A tyrosine on a helix of the DUF1090 domain-containing protein from Burkholderiaceae lay near the middle of the target site, with a tryptophan and a leucine to one side and a lysine and a histidine to the other. The binder was a 72-residue minibinder. All structures were computer models, and effects on binding were predicted from them, not measured.

Target sequence: MKHKFLVLLFLPLAALAGPAEEAELADLETRQENLNLQKDWAKYRWDKKQHDCYSRFFVNRCLDEARLVYREEIKAIRAQETPLKERQRVLKAIQKDERDQQREAERLSEEKARERQKNVETFEQKQIDMQARQQDVEKRRQDSEKRANENKKATPF

Starting binder sequence: SLEEERREFRLEMFKWYAENGFSLEEAKEAARKAASGRVLSDEEFEELLAELLERYPSFREKLGKEIEEEQQ

Backbone model:
């Protein structure tokens, strides 16, 4: 009954949240720094052993044994690094996708804002043009009346 | 904490270098560069050195001349 829990939950939805992703990346970085420190201790122990080896009768045997101990310590540490670095890559890819989606949404929002502004300017220009046409029609009507009145005075009848 | 563990590593390296015939300057460089961590400032190194001498008083006489030169 309990054996099923491991297979079904490998990809939790919480890994997709923005602030949760930043927190997990910070934790992974801290864990990587801890592994780096473990590597430093392993290298230090190897250096000390090598220094000690040169006072031994069987120097090369001592050096070979020290190298093998170091190799095994580093191998174990690097085995822990592999899944940690893989998880970091996944989270950084998710963050990039989220940033790209945000930028696209902002671009579309800005584009719609520009369209609304253009529509407002077009409407305002149509109002200006309509007013100018109305004024022109009225001017022609007034001019026609003046010519008609001038003809009546010239030709009284 | 990780910073405390790094400090302990730097102290251990410094102590070992001092015990094994390296100069104070060589021991200082090893401790300042501490693996996995940032390079220590001069102030941070002076705090580390003070702690070393507190923990291992036998180094005071051995390193006293060099320490005095560094503090001038």
């Amino acid at each position: 009954m309990k054996h099923k829990f491991l297979v079904l939950l490998f990809l939790p939805l919480a890994a997709l949240a923005g602030p949760a992703e930043e927190a997990e990346l910070a934790d992974l970085e801290t864990r990587q720094e801890n592994l780096n420190l473990q590597k430093d201790w392993a290298k230090y122990r190897w250096d000390k052993k090598q220094h000690d080896c040169y006072s031994r009768f069987f120097v090369n045997r001592c050096l070979d044994e020290a190298r093998l101990v170091y190799r095994e310590e580093i191998k174990a540490i690097r085995a822990q690094e592999t899944p940690l670095k893989e998880r970091q890559r996944v989270l950084k890819a998710i963050q990039k996708d989220e940033r790209d989606q945000q930028r696209e949404a902002e671009r579309l929002s800005e584009e719609k804002a520009r369209e609304r502004q253009k529509n407002v300017e077009t409407f305002e220009q149509k109002q200006i043009d309509m007013q100018a046409r109305q004024q022109d029609v009225e001017k022609r009507r007034q001019d026609s009346e003046k010519r008609a009145n001038e003809n009546k005075k010239a030709t009284p009848f | 904490s990780l910073e405390e563990e790094r400090r302990e590593f730097r102290l251990e390296m410094f102590k070992w270098y001092a015990e094994n015939g390296f100069s104070l300057e060589e021991a200082k460089e090893a401790a300042r560069k501490a693996a996995s961590g940032r390079v220590l400032s001069d102030e941070e190194f002076e705090e580390l050195l003070a702690e070393l001498l507190e923990r291992y008083p036998s180094f005071r006489e051995k390193l006293g001349k060099e320490i005095e030169e560094e503090q001038q």

The binder's first helix ran along this site. Its L2 and R6 met the end around target E33, its F9, E12 and M13 gathered around target Y44, and its W16 rested against target Y44, K48 and H51. From the binder's loops, N20 reached target H51 and S36 hydrogen-bonded to target D40. Each trial mutated the parent, meaning the best binder so far, and was compared with it.

Trial 1 modeled R6Y with F9W, and the pair appeared to impair binding severely. In the parent, R6 formed a salt bridge with target E33 and leaned on L37, while F9 sat among target L37, D40, W41 and Y44. The variant could not be placed reliably on the target. Tyrosine removed the positive charge and tryptophan may have crowded the site, but their effects were not separated.

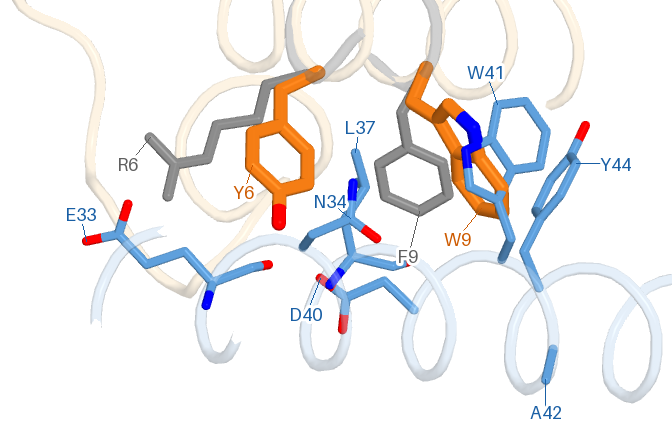
Binder mutations R6Y and F9W are overlaid on the parent's pose near target E33, L37, D40, W41 and Y44, with old side chains gray, new ones orange and target residues blue. Only one of the repeated predictions is pictured each time, with dashes for its possible hydrogen bonds; some don't hold up in repeat predictions, and the text doesn't count them.

In trial 2, the L2D and F9S variant showed a large predicted loss of affinity. L2 had lain against target E33 and N34, where an aspartate would probably be repelled, and serine offered little to replace the nonpolar ring of F9. No dependable binding geometry emerged to test either explanation.

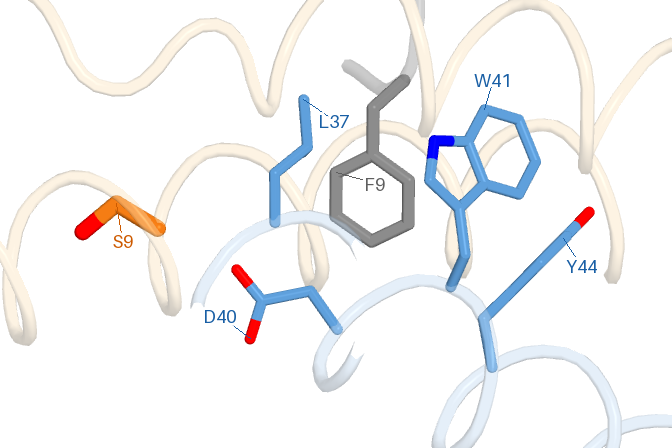
Binder F9S is overlaid on the parent's pose beside target L37, D40, W41 and Y44.

Modeling in trial 3 suggested that, upon L2Y, the binder lost affinity. Leucine's fit against target E33 and N34 gave way to an uncertain pose. Because this mutation stood alone, it showed that position 2 mattered, perhaps because a rigid aromatic ring suited that spot less well than a compact aliphatic side chain.

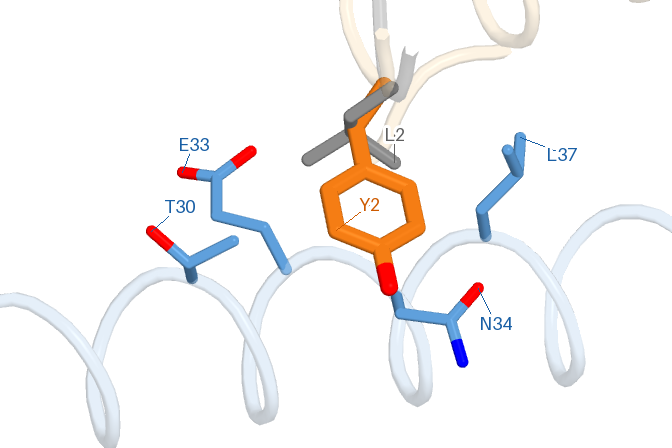
Binder L2Y is shown with target T30, E33, N34 and L37.

Trial 4 modified the binder through R6L and E12M, and its predicted affinity fell sharply. E12 had rested against target W41 and Y44, with hydrogen bonding to Y44 that also involved the backbone. Methionine could mimic the length of glutamate but not its polar tip, and leucine could not pair with target E33 as R6 had. Either loss might explain why the complex was poorly defined.

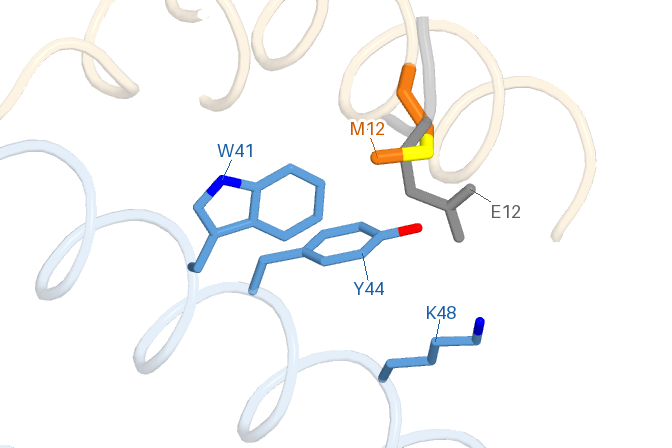
Binder E12M is shown with target W41, Y44 and K48.

E12P, in trial 5, was likely a major setback. The model found no convincing arrangement to replace the one in which E12 met target W41 and Y44. Proline removed the carboxylate and, lacking a backbone amide hydrogen, may also have distorted the helix that carried most of the interface.

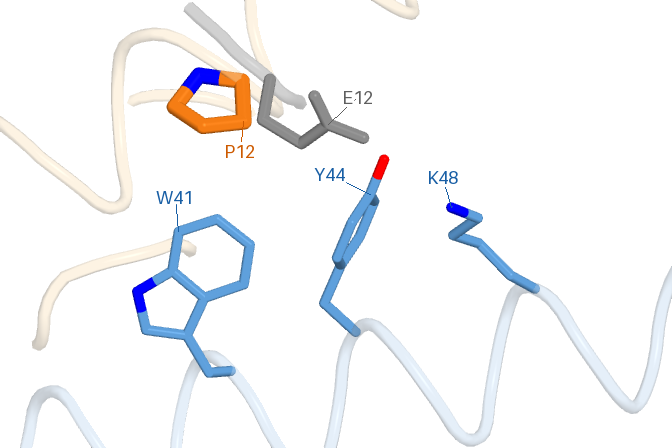
Binder E12P is overlaid on the parent's pose beside target W41, Y44 and K48.

The computed outcome of E12R with N20Q in trial 6 was a large loss of binding. Arginine put a longer, oppositely charged side chain where E12 had bonded to target Y44, not far from the positive K48. Glutamine lengthened the loop residue that had touched target H51. The charge reversal seemed the likelier cause, although the variant had no trustworthy pose.

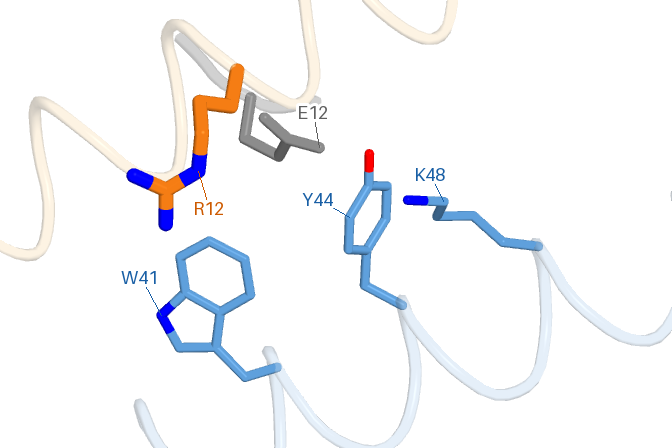
Binder E12R is overlaid on the parent's pose beside target W41, Y44 and K48.

Trial 7 modeled E8S and F9V, which together appeared to weaken binding greatly. E8 had made no consistent contact with the target, whereas F9 had spanned the surface from target L37 to Y44. Valine may have been too short to cover it, and both new residues favor helices less than those they replaced. The binder's placement was left in doubt.

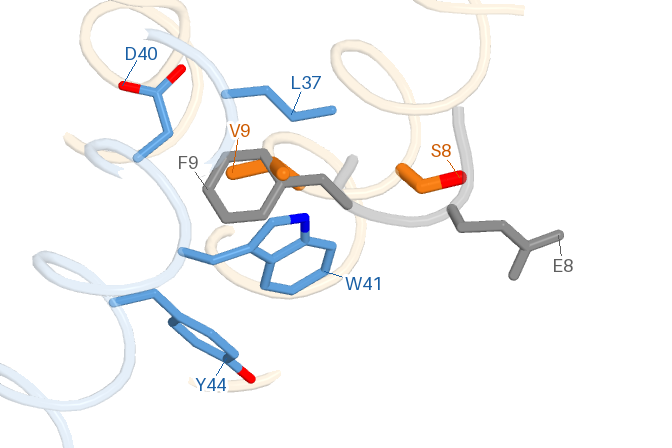
Binder E8S and F9V are shown with target L37, D40, W41 and Y44.

The L2Y and E12Q variant of trial 8 gave a predicted loss of affinity. Its pose was uncertain, so the fate of the contacts with target E33, N34, W41 and Y44 could not be read. The decline resembled that of L2Y alone, hinting that glutamine, which keeps the shape of glutamate and can hydrogen-bond, was a comparatively mild replacement.

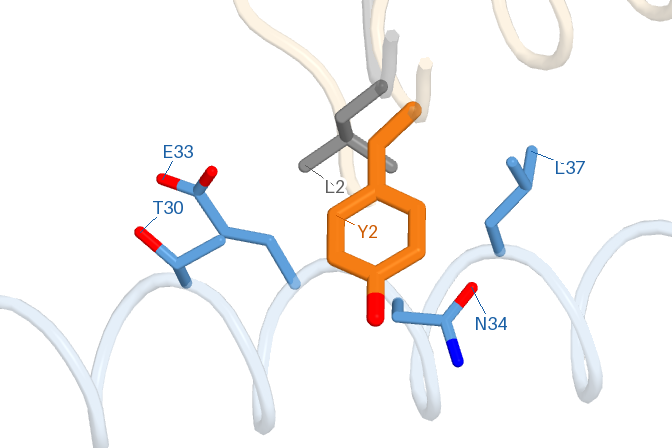
Binder L2Y is shown beside target T30, E33, N34 and L37.

In trial 9, modeling suggested that the binder gained affinity upon E5Q and F59L. Like the glutamate before it, Q5 only grazed target N34 and L37, and position 59, in the fourth helix, had no lasting target contact in either form. Binder R6 ceased to rest on target L37. The contacts did not explain the gain, although removing a negative charge near an acidic stretch of the target may have helped. Both mutations were carried forward.

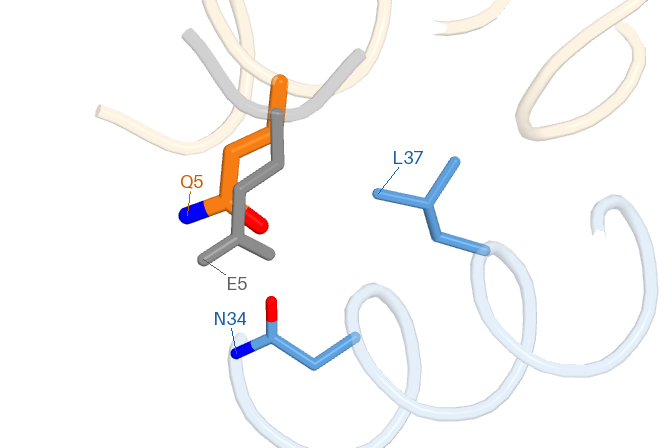
Binder E5Q is shown with target N34 and L37.

Trial 10 altered the first helix through M13V and K15R, and predicted affinity rose. Valine kept methionine's contact with target Y44 using a smaller, less flexible side chain, while R15 brushed the same tyrosine, which K15 had not steadily reached. Either could have improved the fit around the ring. This variant became the parent.

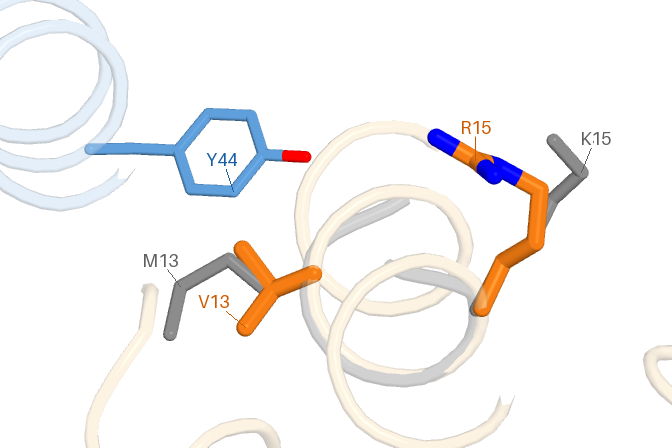
Binder M13V and K15R are shown with target Y44.

L2N with E12F, in trial 11, was predicted to be a severe setback. In this parent, L2 touched target E33, and E12 lay against target W41 and Y44 while hydrogen-bonding to the latter. Asparagine gave up nonpolar surface, and the phenylalanine ring could not make that bond. Both changes may have contributed to the lack of a well-defined complex.

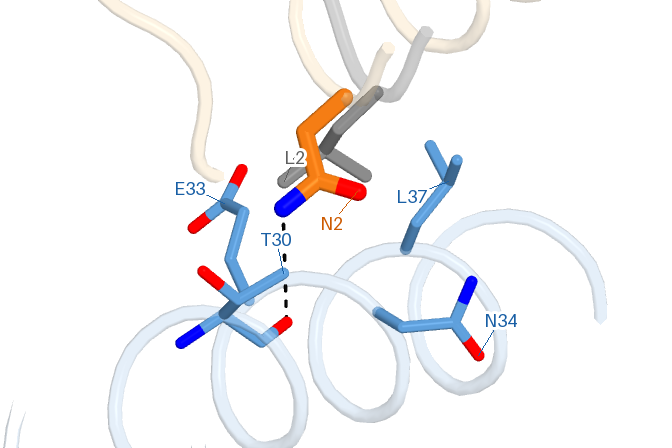
Binder L2N is shown with target T30, E33, N34 and L37.

In trial 12, the expected outcome of F9W with E12Y was a steep loss of binding. F9 and E12 sat about a helical turn apart, both against target W41 and Y44. Enlarging them together may have overfilled this region as well as removing the carboxylate, but the model offered no reliable geometry to confirm it.

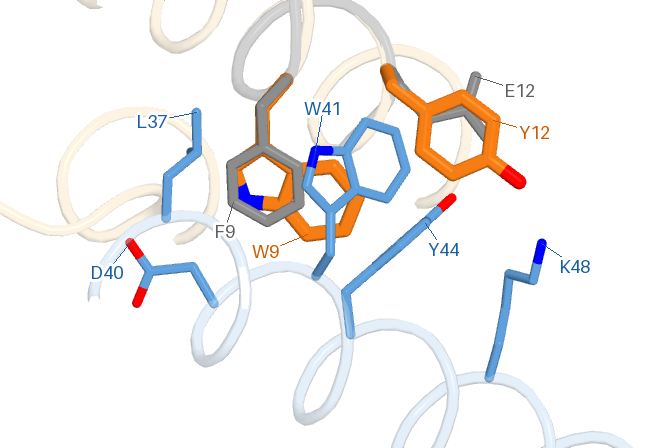
Binder F9W and E12Y are overlaid on the parent's pose beside target L37, D40, W41, Y44 and K48.

Trial 13 modeled Q5Y and A35N, which appeared to impair binding. Where Q5 had skimmed target N34 and L37, tyrosine settled against L37 and W41. In the loop, N35 kept alanine's faint contact with target D40 and also grazed L37. These added contacts did not account for the decline, and showed that touching more of the target was not necessarily favorable.

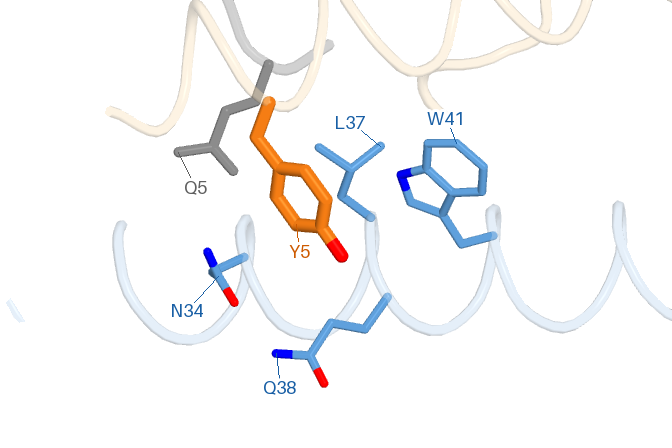
Binder Q5Y is shown with target N34, L37, Q38 and W41.

The A35V variant of trial 14 showed a predicted gain in affinity. Valine touched target D40 as lightly as alanine had, but nearby binder R38 acquired a salt bridge with target E33. The branched side chain may have steadied the loop, with the bridge either a contributor or a by-product. A35V was kept in the parent.

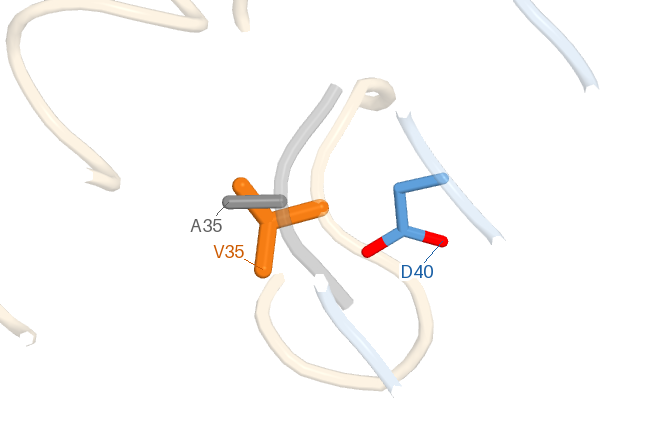
Binder A35V is shown with target D40.

Modeling in trial 15 suggested that the binder retained its affinity upon F9L and R38H. Leucine occupied the same patch of target L37, D40, W41 and Y44 as phenylalanine, implying that an aromatic ring was not essential there. H38 lost arginine's bridge to target E33, and the backbone hydrogen bond between binder E12 and target Y44 also disappeared. With no net advantage, neither mutation was adopted.

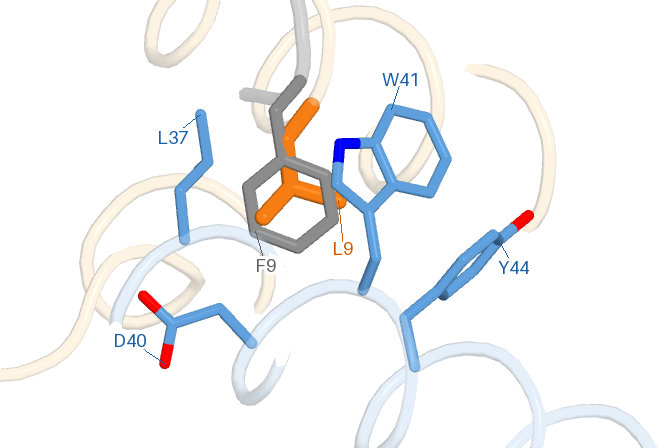
Binder F9L is shown with target L37, D40, W41 and Y44.

Trial 16 changed the binder through Y17F and R38M, and its computed affinity held steady. Removing the hydroxyl ended the marginal contact of Y17 with target Y44 and D47, and methionine could not form the bridge to target E33. That bridge again seemed dispensable, possibly because binder R6 also paired with E33. The parent was retained.

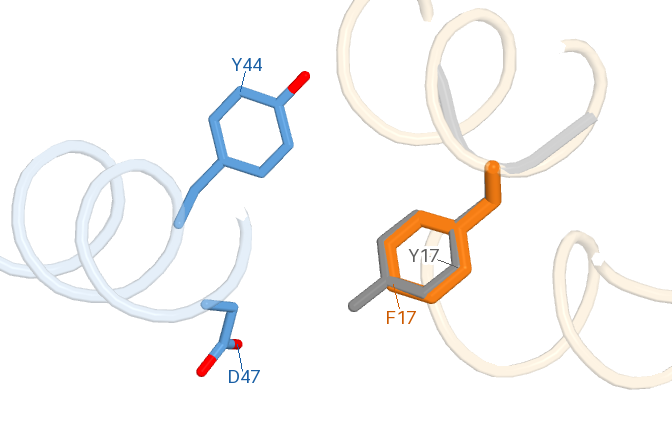
Binder Y17F is shown with target Y44 and D47.

E12I, in trial 17, was likely a large step backward. Isoleucine still lay against target W41 and Y44, but the hydrogen bonding to Y44 was gone and the binder shifted. Its L2 parted from target N34, and its R38 from target E33. This single mutation suggested that nonpolar contact at position 12 was insufficient, and that the polar link helped hold the binder in register.

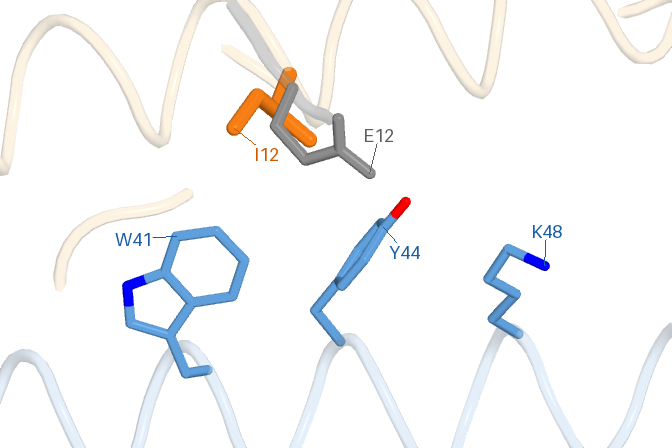
Binder E12I is shown with target W41, Y44 and K48.

The predicted outcome of V35Y with S36K in trial 18 was a loss of binding. Y35 formed a new hydrogen bond to target E33, while binder R38 lost its bridge to that residue. K36 merely brushed target D40, to which S36 had been joined by a backbone hydrogen bond. The bulkier pair may have rearranged the loop, and lysine formed no salt bridge in return.

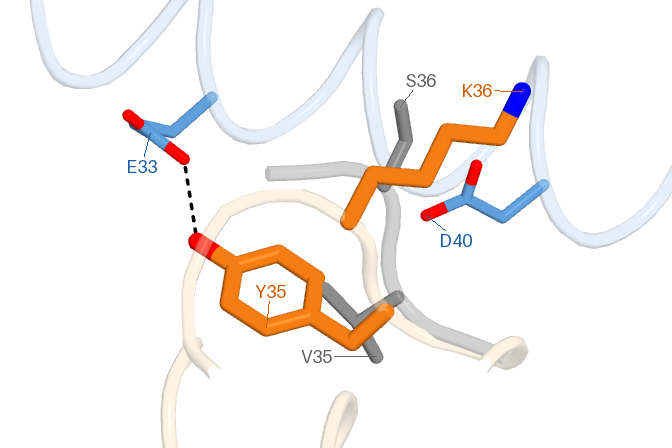
Binder V35Y and S36K are shown with target E33 and D40.

Trial 19 modeled F22I, which appeared to leave binding essentially unaffected. From its loop, F22 had rested against target H51, whereas isoleucine made no persistent contact. This interaction at the edge of the site probably contributed little, and the mutation was not carried forward.

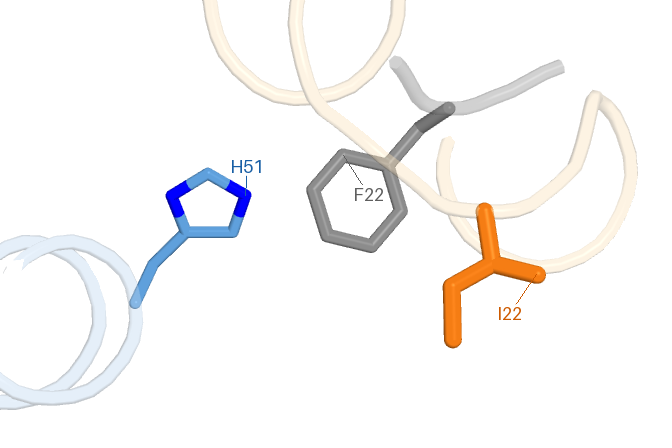
Binder F22I is shown with target H51.

The best design overall was the variant from trial 14, which carried E5Q, M13V, K15R, A35V and F59L. It ranked far above the starting binder in predicted binding, and its interface was modeled with confidence.

Final binder sequence: SLEEQRREFRLEVFRWYAENGFSLEEAKEAARKAVSGRVLSDEEFEELLAELLERYPSLREKLGKEIEEEQQ

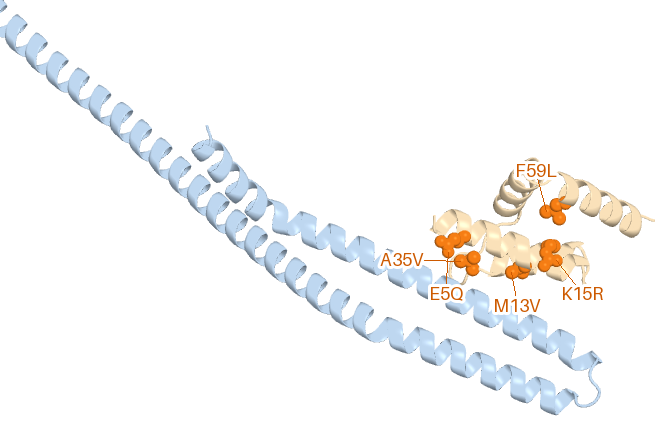
The whole final complex is shown with the target pale blue, the binder pale orange and the side chains that differ from the start as orange spheres.

Taken together, the predictions favored a binder helix laid across target L37, W41 and Y44, with glutamate at binder position 12 hydrogen-bonding to Y44. Position 9 suited a medium-to-large hydrophobic side chain, phenylalanine or leucine; serine, valine and tryptophan there appeared only in unfavorable double mutants. Near target E33, leucine was preferred to tyrosine at binder position 2, and R6 supplied a salt bridge, though its contribution was never isolated. Binder V13 and W16 continued the nonpolar face along target Y44, with W16, which was never varied, extending to K48 and H51.

In the binder's loops, the predictions favored valine at position 35, with S36 keeping its backbone hydrogen bond to target D40, while F22 and R38 appeared replaceable. Q5 with L59, and V13 with R15, were supported only as pairs. The models argued most clearly against proline or a nonpolar side chain at position 12 and, less directly, against a positive charge there, the loss of R6, and added bulk at positions 35 and 36 together.